# Designing a nanobody against a Flavobacteriales sulfurtransferase

The target was a sulfurtransferase from Flavobacteriales, or possibly one domain of it: MKATIIDVRTVEEFKQSSVQGSLNIPVQEIVQHAEEIKNMEGPIIFCCKSGHRSGLATDYFKGLGVDCSNGGSWLDLM

The starting nanobody, numbered sequentially like the target, was: QVQLVESGGGLVQAGGTLKLSCAASGSISGIFAMAWYRQAPGKQRELVASIFYDGGTAYADSVKGRFTISKDNAENTLYLRMNSLKPEDTAVYYCKAYVDRGDRIDEYWGQGTQVTVSS

Predicted complex (target, then binder):
């Protein structure tokens, strides 16, 4: 099963360049999407610019029982 | 534009309790999340606990059940209550804020406060 990549950068950052096939859910909105993310087939890899925003998301969703990891910079997943 | 000032660190015996504070000032209206990080000598800075202003909290596995993150919106202050402290909790603790500016996310760090847990 292929991992789902969720890019938690802003919409503007994602539009300029992003990993092909990744989803964009900005970190400031991520809690609102908790049920959606919990229902995704795992595993989930969160990414952002430097890994800090994606680390925040990863810790939150691990606490909810989601199979996820911090992928760091989106550039490292290309 | 955002200043974060940590306090409450110090030397404590194993099993003890400390409460860290982080006062936020400046252009703070867009803060949507805050967090505590820590960095032990020779190690990378790691996320300890986080709080989203519109939702829940999260904790690193190593601190679950012992640490509690909270905030006081009226005083713009983030707290970390640390119970049952262990020598491996020894680190500089940093406050971090994530600020939504609309078209970008700004991130701010405090200067850090030392926590030392003696055996």
């Amino acid at each position: 099963m292929k991992a789902t990549i969720i890019d938690v950068r802003t919409v503007e950052e994602f539009k300029q360049s992003s990993v092909q096939g990744s989803l964009n859910i900005p970190v400031q909105e991520i809690v609102q999407h908790a049920e959606e993310i919990k229902n995704m087939e795992g595993p989930i890899i969160f990414c952002c610019k430097s890994g800090h925003r994606s680390g925040l998301a990863t810790d939150y969703f691990k606490g909810l029982g989601v199979d996820c990891s911090n992928g760091g910079s989106w550039l490292d997943l290309m | 534009q955002v200043q974060l000032v940590e306090s409450g660190g110090g030397l404590v015996q194993a099993g003890g309790t400390l409460k860290l504070s982080c006062a936020a000032s400046g252009s703070i209206s867009g803060i949507f999340a805050m967090a505590w990080y820590r960095q032990a000598p020779g190690k990378q800075r790691e996320l300890v606990a986080s709080i989203f202003y519109d939702g829940g909290t999260a904790y690193a596995d190593s601190v679950k059940g012992r640490f509690t993150i909270s905030k006081d919106n009226a005083e713009n202050t983030l707290y970390l209550r640390m119970n049952s402290l262990k020598p491996e909790d020894t680190a500089v603790y940093y406050c971090k804020a994530y600020v939504d500016r609309g078209d970008r996310i700004d991130e701010y760090w405090g200067q850090g406060t030392q926590v030392t847990v003696s055996s």

All structures and binding effects were predicted by computer rather than measured.

## Mutant 1: F32L+R104F

Binder F32, in CDR1, rested on target V27 and Q28, while binder R104, in CDR3, grazed target T10. The modeled complex suggested that F32L+R104F loosened binding relative to the starting design, which remained the incumbent.

L32 additionally reached target L56, but F104 only brushed target R53. The nanobody shifted, gaining hydrogen bonds to target D59 and the Q28 backbone while losing other contacts, including the bond from binder K96 to target H52. The losses may have outweighed the gains.

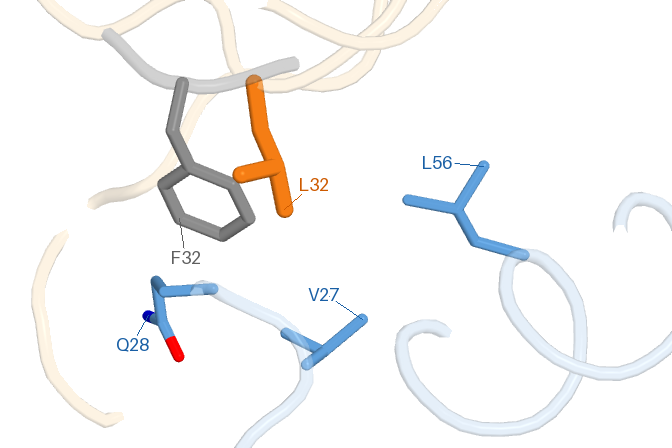
F32L, with the old side chain gray, the new one orange, and target V27, Q28 and L56 blue. Dashes in these pictures mark polar contacts in a single prediction; the text follows the consensus of the predictions, so the two can differ.

## Mutant 2: Y98W

Binder Y98, in CDR3, lay against target R53 and L56. For Y98W, predicted binding deteriorated, and the swap was dropped. The mutant could not be placed reliably, so no contacts explained the result.

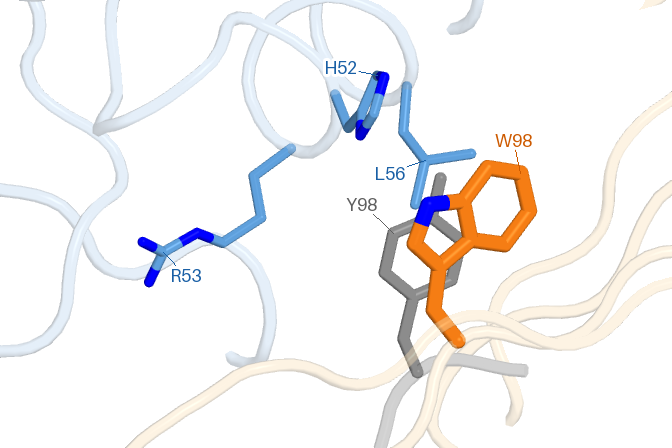
Y98W with target H52, R53 and L56.

## Mutant 3: G56P+E107K

Binder G56, in CDR2, skimmed target Y60, and binder E107, in CDR3, formed a salt bridge with target R53. G56P+E107K was predicted to be a far worse binder and was discarded.

No dependable complex emerged. Lysine may have repelled the arginine, or proline may have strained CDR2.

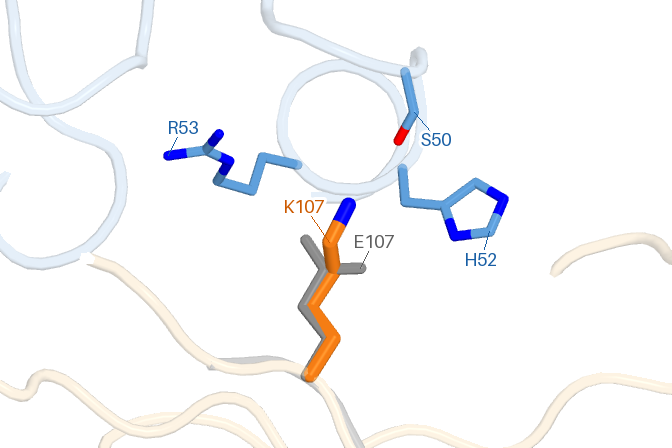
E107K laid onto the earlier design's pose, with target S50, H52 and R53.

## Mutant 4: F32L+R104D

Binder F32 still contacted target V27 and Q28, and binder R104 hardly reached target T10. Swapped into the incumbent, F32L+R104D boosted predicted binding, and this mutant took its place.

D104 formed a hydrogen bond to target S50 and a salt bridge with target R53. The nanobody shifted, with its L32 and A33 meeting target L56 and its Y37 bonding to target D59. Mutant 1 had rearranged similarly and differed only at position 104, so the aspartate, complementing the target's positive charge, probably made the difference.

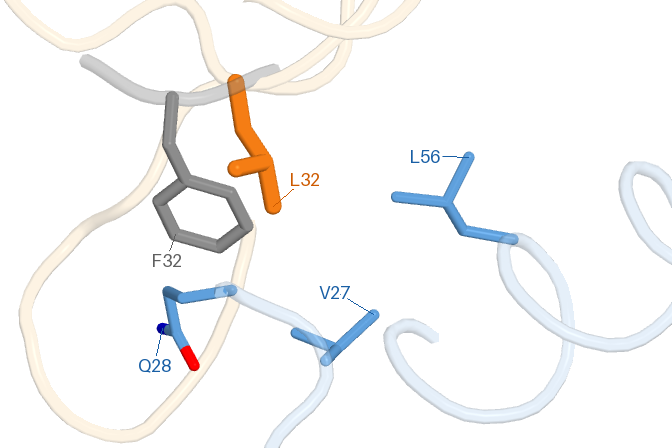
F32L with target V27, Q28 and L56.

## Mutant 5: Y59N

Binder Y59, in CDR2, made glancing contact with target G63. With Y59N applied, binding was expected to stay about the same, and the incumbent was kept. Asparagine touched that glycine just as lightly, suggesting that the ring contributed little.

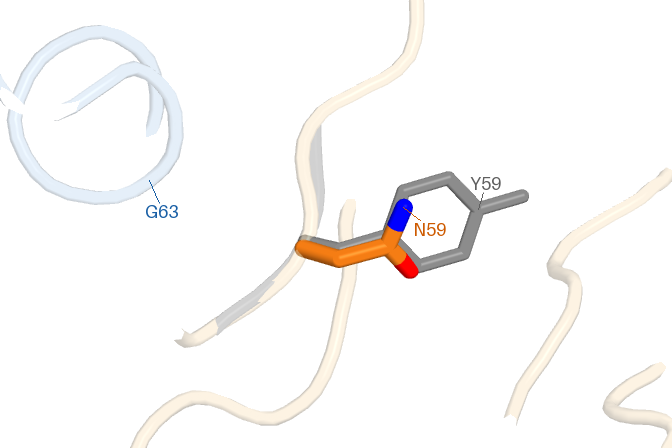
Y59N with target G63.

## Mutant 6: D100S

Binder D100, in CDR3, leaned on target Q28 and hydrogen-bonded to it. The model suggested that D100S loosened binding, so aspartate stayed.

Serine held no steady contact, perhaps being too short to reach the glutamine. New contacts with target D59 and T10 elsewhere apparently did not compensate.

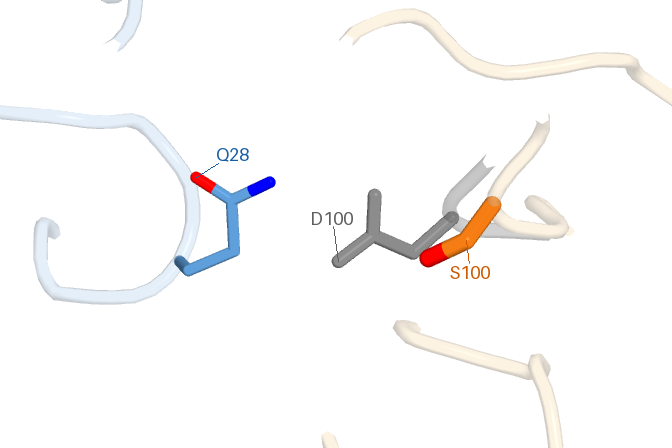
D100S with target Q28.

## Mutant 7: Y98W

In the incumbent carrying F32L+R104D, binder Y98 rested on target L56. With Y98W, computed binding improved, making this mutant the incumbent.

W98 kept the leucine contact, and binder E107 gained one with target H52. The broader ring may have covered the leucine better. Because the same swap had fared worse in mutant 2, its benefit probably depended on the shifted pose.

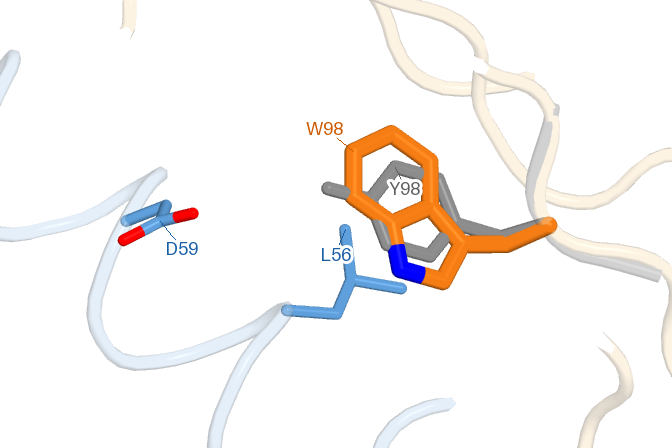
Y98W with target L56 and D59.

## Mutant 8: D54E+G56V

In CDR2, binder D54 sat against target V31, and binder G56 brushed target V31 and Y60. Introducing D54E+G56V impaired predicted binding, and neither swap was kept.

V56 settled onto target Y60, but E54 only grazed target V31 and Q32, and binder K64 lost its hydrogen bond to the backbone of target G63. Either larger side chain could have nudged the loop out of position.

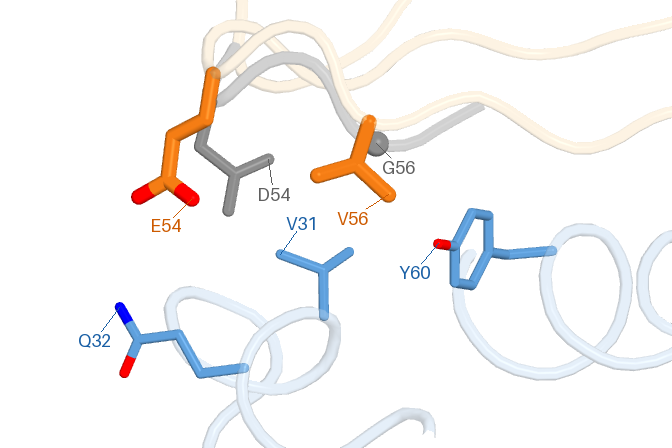
D54E+G56V with target V31, Q32 and Y60.

## Mutant 9: D104I

Binder D104 hydrogen-bonded to target S50 and lay against target R53 in a salt bridge. D104I was predicted to give a far worse binder and was rejected.

The mutant had no reliable placement. Isoleucine's side chain can make neither polar interaction, so this single swap supported the inference that aspartate anchored CDR3.

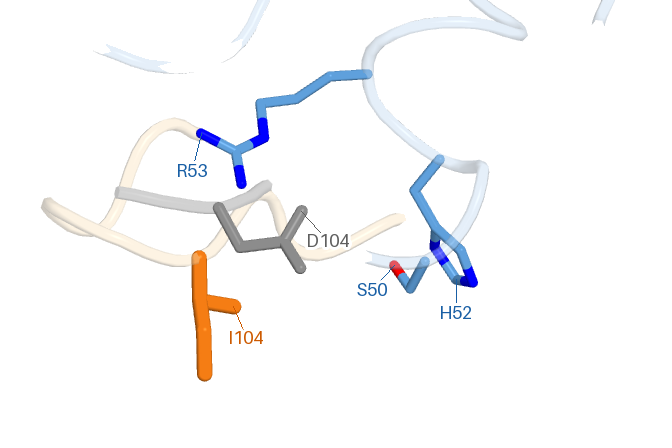
D104I with target S50, H52 and R53.

## Mutant 10: D104Q+E107Y

Binder D104 engaged target S50 and R53, while binder E107 touched target H52. With D104Q+E107Y applied, expected binding was greatly reduced, and the incumbent stood.

Y107 added a hydrogen bond to the histidine, but Q104 found no lasting partner, and binder D103 and I105 also lost contacts. A neutral amide seemed unable to replace the charge, although the tyrosine may have shared the blame.

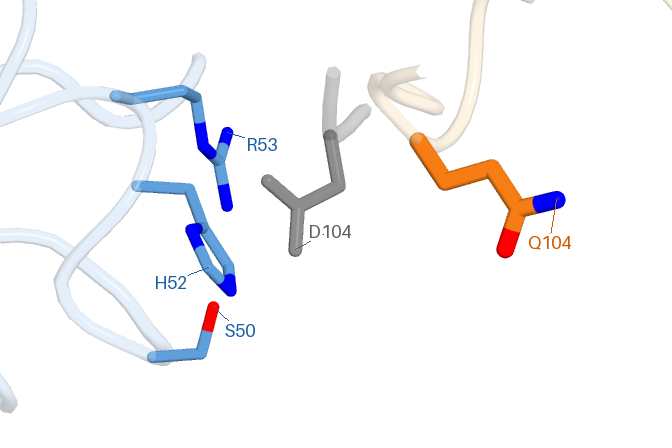
D104Q with target S50, H52 and R53.

## Mutant 11: Y59Q

Binder Y59 lay just within reach of target G63. The modeled complex suggested that Y59Q left binding essentially unchanged, and it was not adopted.

Glutamine also merely skimmed the glycine, while binder L32 picked up target V27. As with asparagine, the position appeared too peripheral to matter much.

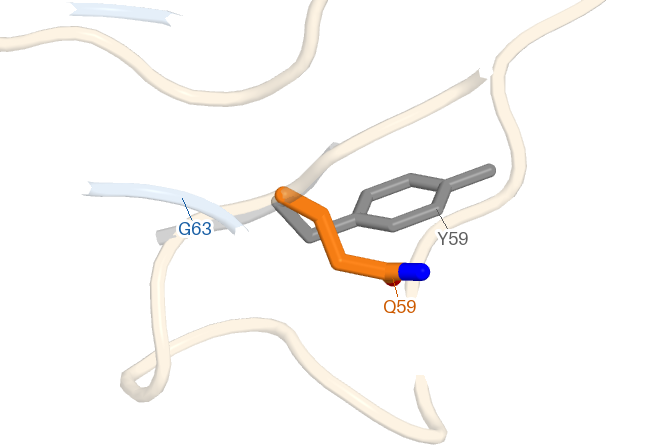
Y59Q with target G63.

## Mutant 12: D54V

Binder D54 placed a charged residue against the nonpolar target V31. For D54V, predicted binding improved, and the mutant became the incumbent.

V54 touched the same residue, so the gain probably came from better-matched chemistry. Valine can pack against another valine without the cost of stripping water from a carboxylate.

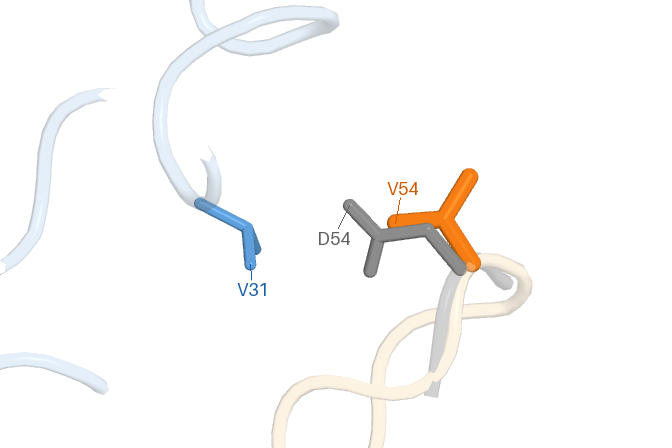
D54V with target V31.

## Mutant 13: D103T+D104R

Binder D103 made a backbone hydrogen bond with target R53, and binder D104 held target S50 and R53. Swapped into the incumbent, D103T+D104R severely impaired modeled binding and was discarded.

Neither new residue kept a stable contact, and binder I105 left target H52. Placing a positive charge near the target's arginine was the likeliest cause, though it was not tested alone.

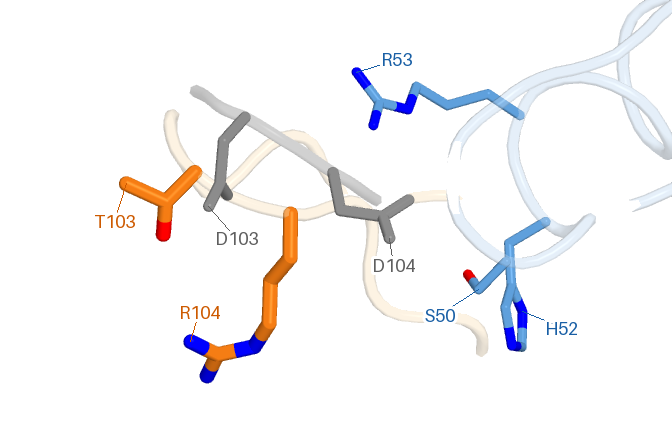
D103T+D104R with target S50, H52 and R53.

## Mutant 14: L32W+F52N

Binder L32 touched target L56, while binder F52, in CDR2, covered target I30, V31, L56 and Y60. With L32W+F52N applied, binding was predicted to fall sharply, and the incumbent stayed.

No trustworthy pose was found. Asparagine may have left the hydrophobic patch uncovered, or tryptophan may have crowded it.

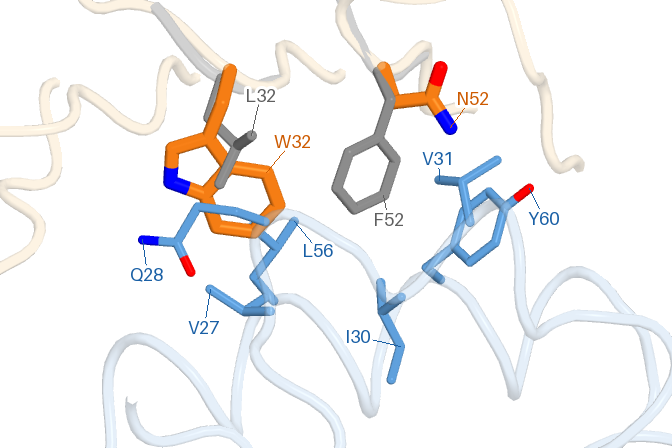
L32W+F52N laid onto the earlier design's pose, with target V27, Q28, I30, V31, L56 and Y60.

## Mutant 15: A58F

Binder A58, in CDR2, nestled against target Y60, G63 and L64. The model suggested that A58F loosened binding greatly, so alanine was retained.

F58 still met target Y60 and G63 but not L64, and binder V54, K64 and D104 all lost contacts. The ring was probably too bulky and levered the surfaces apart.

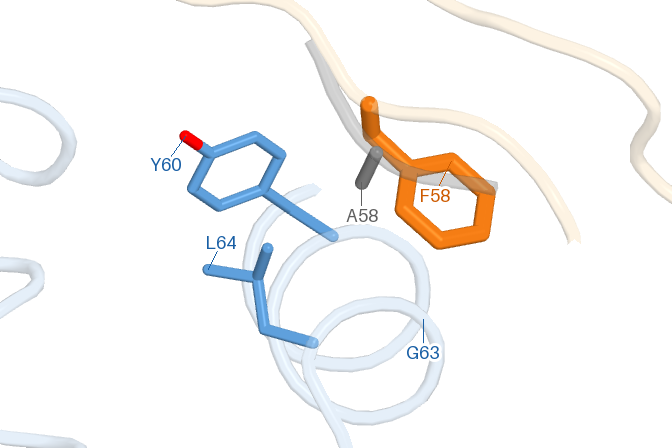
A58F with target Y60, G63 and L64.

## Mutant 16: A33I+F52Y

Binder A33, in CDR1, contacted target L56, part of the hydrophobic patch beneath binder F52. A33I+F52Y was computed to be a far worse binder and was dropped.

Its placement was too uncertain to assign contacts. Isoleucine's bulk or tyrosine's hydroxyl might have been hard to accommodate in a snug, nonpolar site.

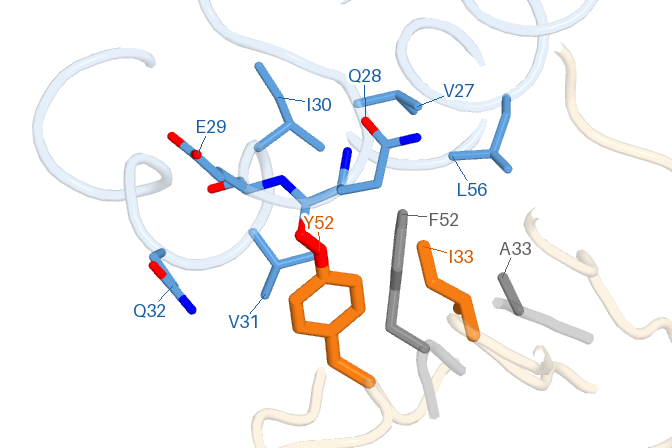
A33I+F52Y with target residues including V27, I30, V31 and L56.

## Mutant 17: L32I+F52H

Binder L32 and F52 shared target L56, with the phenylalanine also reaching target I30, V31 and Y60. Introduced into the incumbent, L32I+F52H badly impaired predicted binding and was rejected.

The model gave no convincing complex. The smaller, more polar histidine plausibly suited the patch poorly, although isoleucine's different branching could also have mattered.

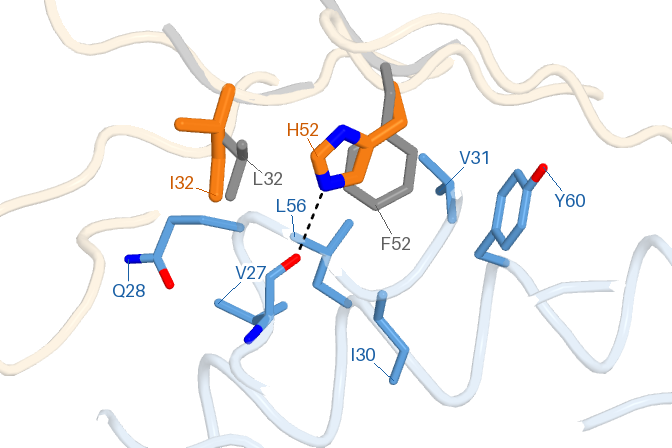
L32I+F52H with target V27, Q28, I30, V31, L56 and Y60.

## Mutant 18: A58G+D103T

Binder A58 fitted against target Y60, G63 and L64, and binder D103 had a backbone hydrogen bond with target R53. With A58G+D103T applied, expected binding was much reduced, and neither swap was kept.

T103 preserved the backbone bond, whereas G58 only grazed target Y60. This pointed to the missing methyl group, though losing a negative charge near the arginine may have contributed.

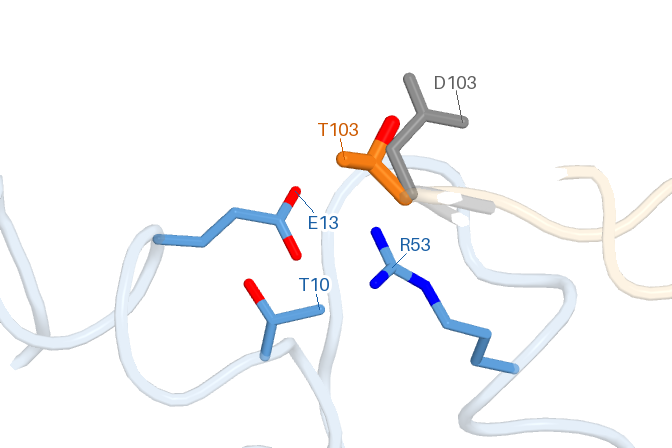
D103T with target T10, E13 and R53.

## The resulting design

The best design was mutant 12, carrying F32L+D54V+Y98W+R104D. It was predicted to bind far better than the starting nanobody, with moderate confidence in its modeled interface.

Its sequence was: QVQLVESGGGLVQAGGTLKLSCAASGSISGILAMAWYRQAPGKQRELVASIFYVGGTAYADSVKGRFTISKDNAENTLYLRMNSLKPEDTAVYYCKAWVDRGDDIDEYWGQGTQVTVSS

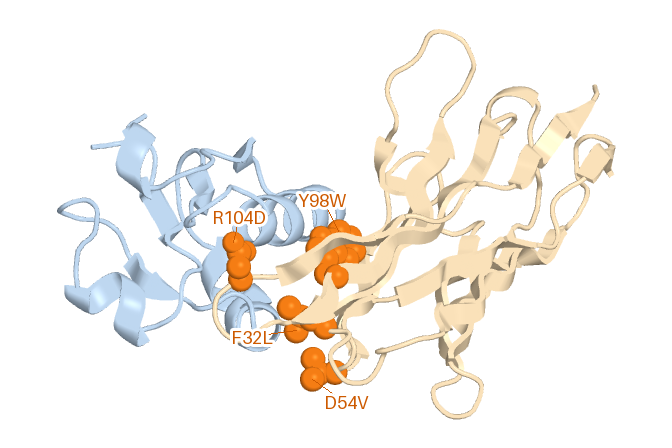
The final complex, with the target pale blue, the binder pale orange, and side chains that differ from the start as orange spheres.

## What this target wanted from a binder

At the target's polar sites, the predictions favored aspartates in CDR3: one at binder position 104 for target S50 and R53, and another at position 100 for target Q28. Hydrogen bonds from the binder's framework residues Y37 and K64 to target D59 and the G63 backbone supplemented them.

On the target's hydrophobic helical surface, they favored nonpolar side chains of fitting size. Binder F52 spanned target I30, V31, L56 and Y60, and every mutant replacing it fared far worse, though each carried a second swap. Binder L32, A33, W98 and I105 gathered around target L56, with tryptophan preferred only once F32L+R104D was present. Valine suited binder position 54 and alanine suited 58, while 59 tolerated either amide.

The predictions argued against removing or reversing the charge at binder position 104, shortening D100 to serine, or putting a large ring at 58. Less directly, through paired swaps, they also disfavored glycine at 58, proline or valine at 56, and more polar replacements for F52.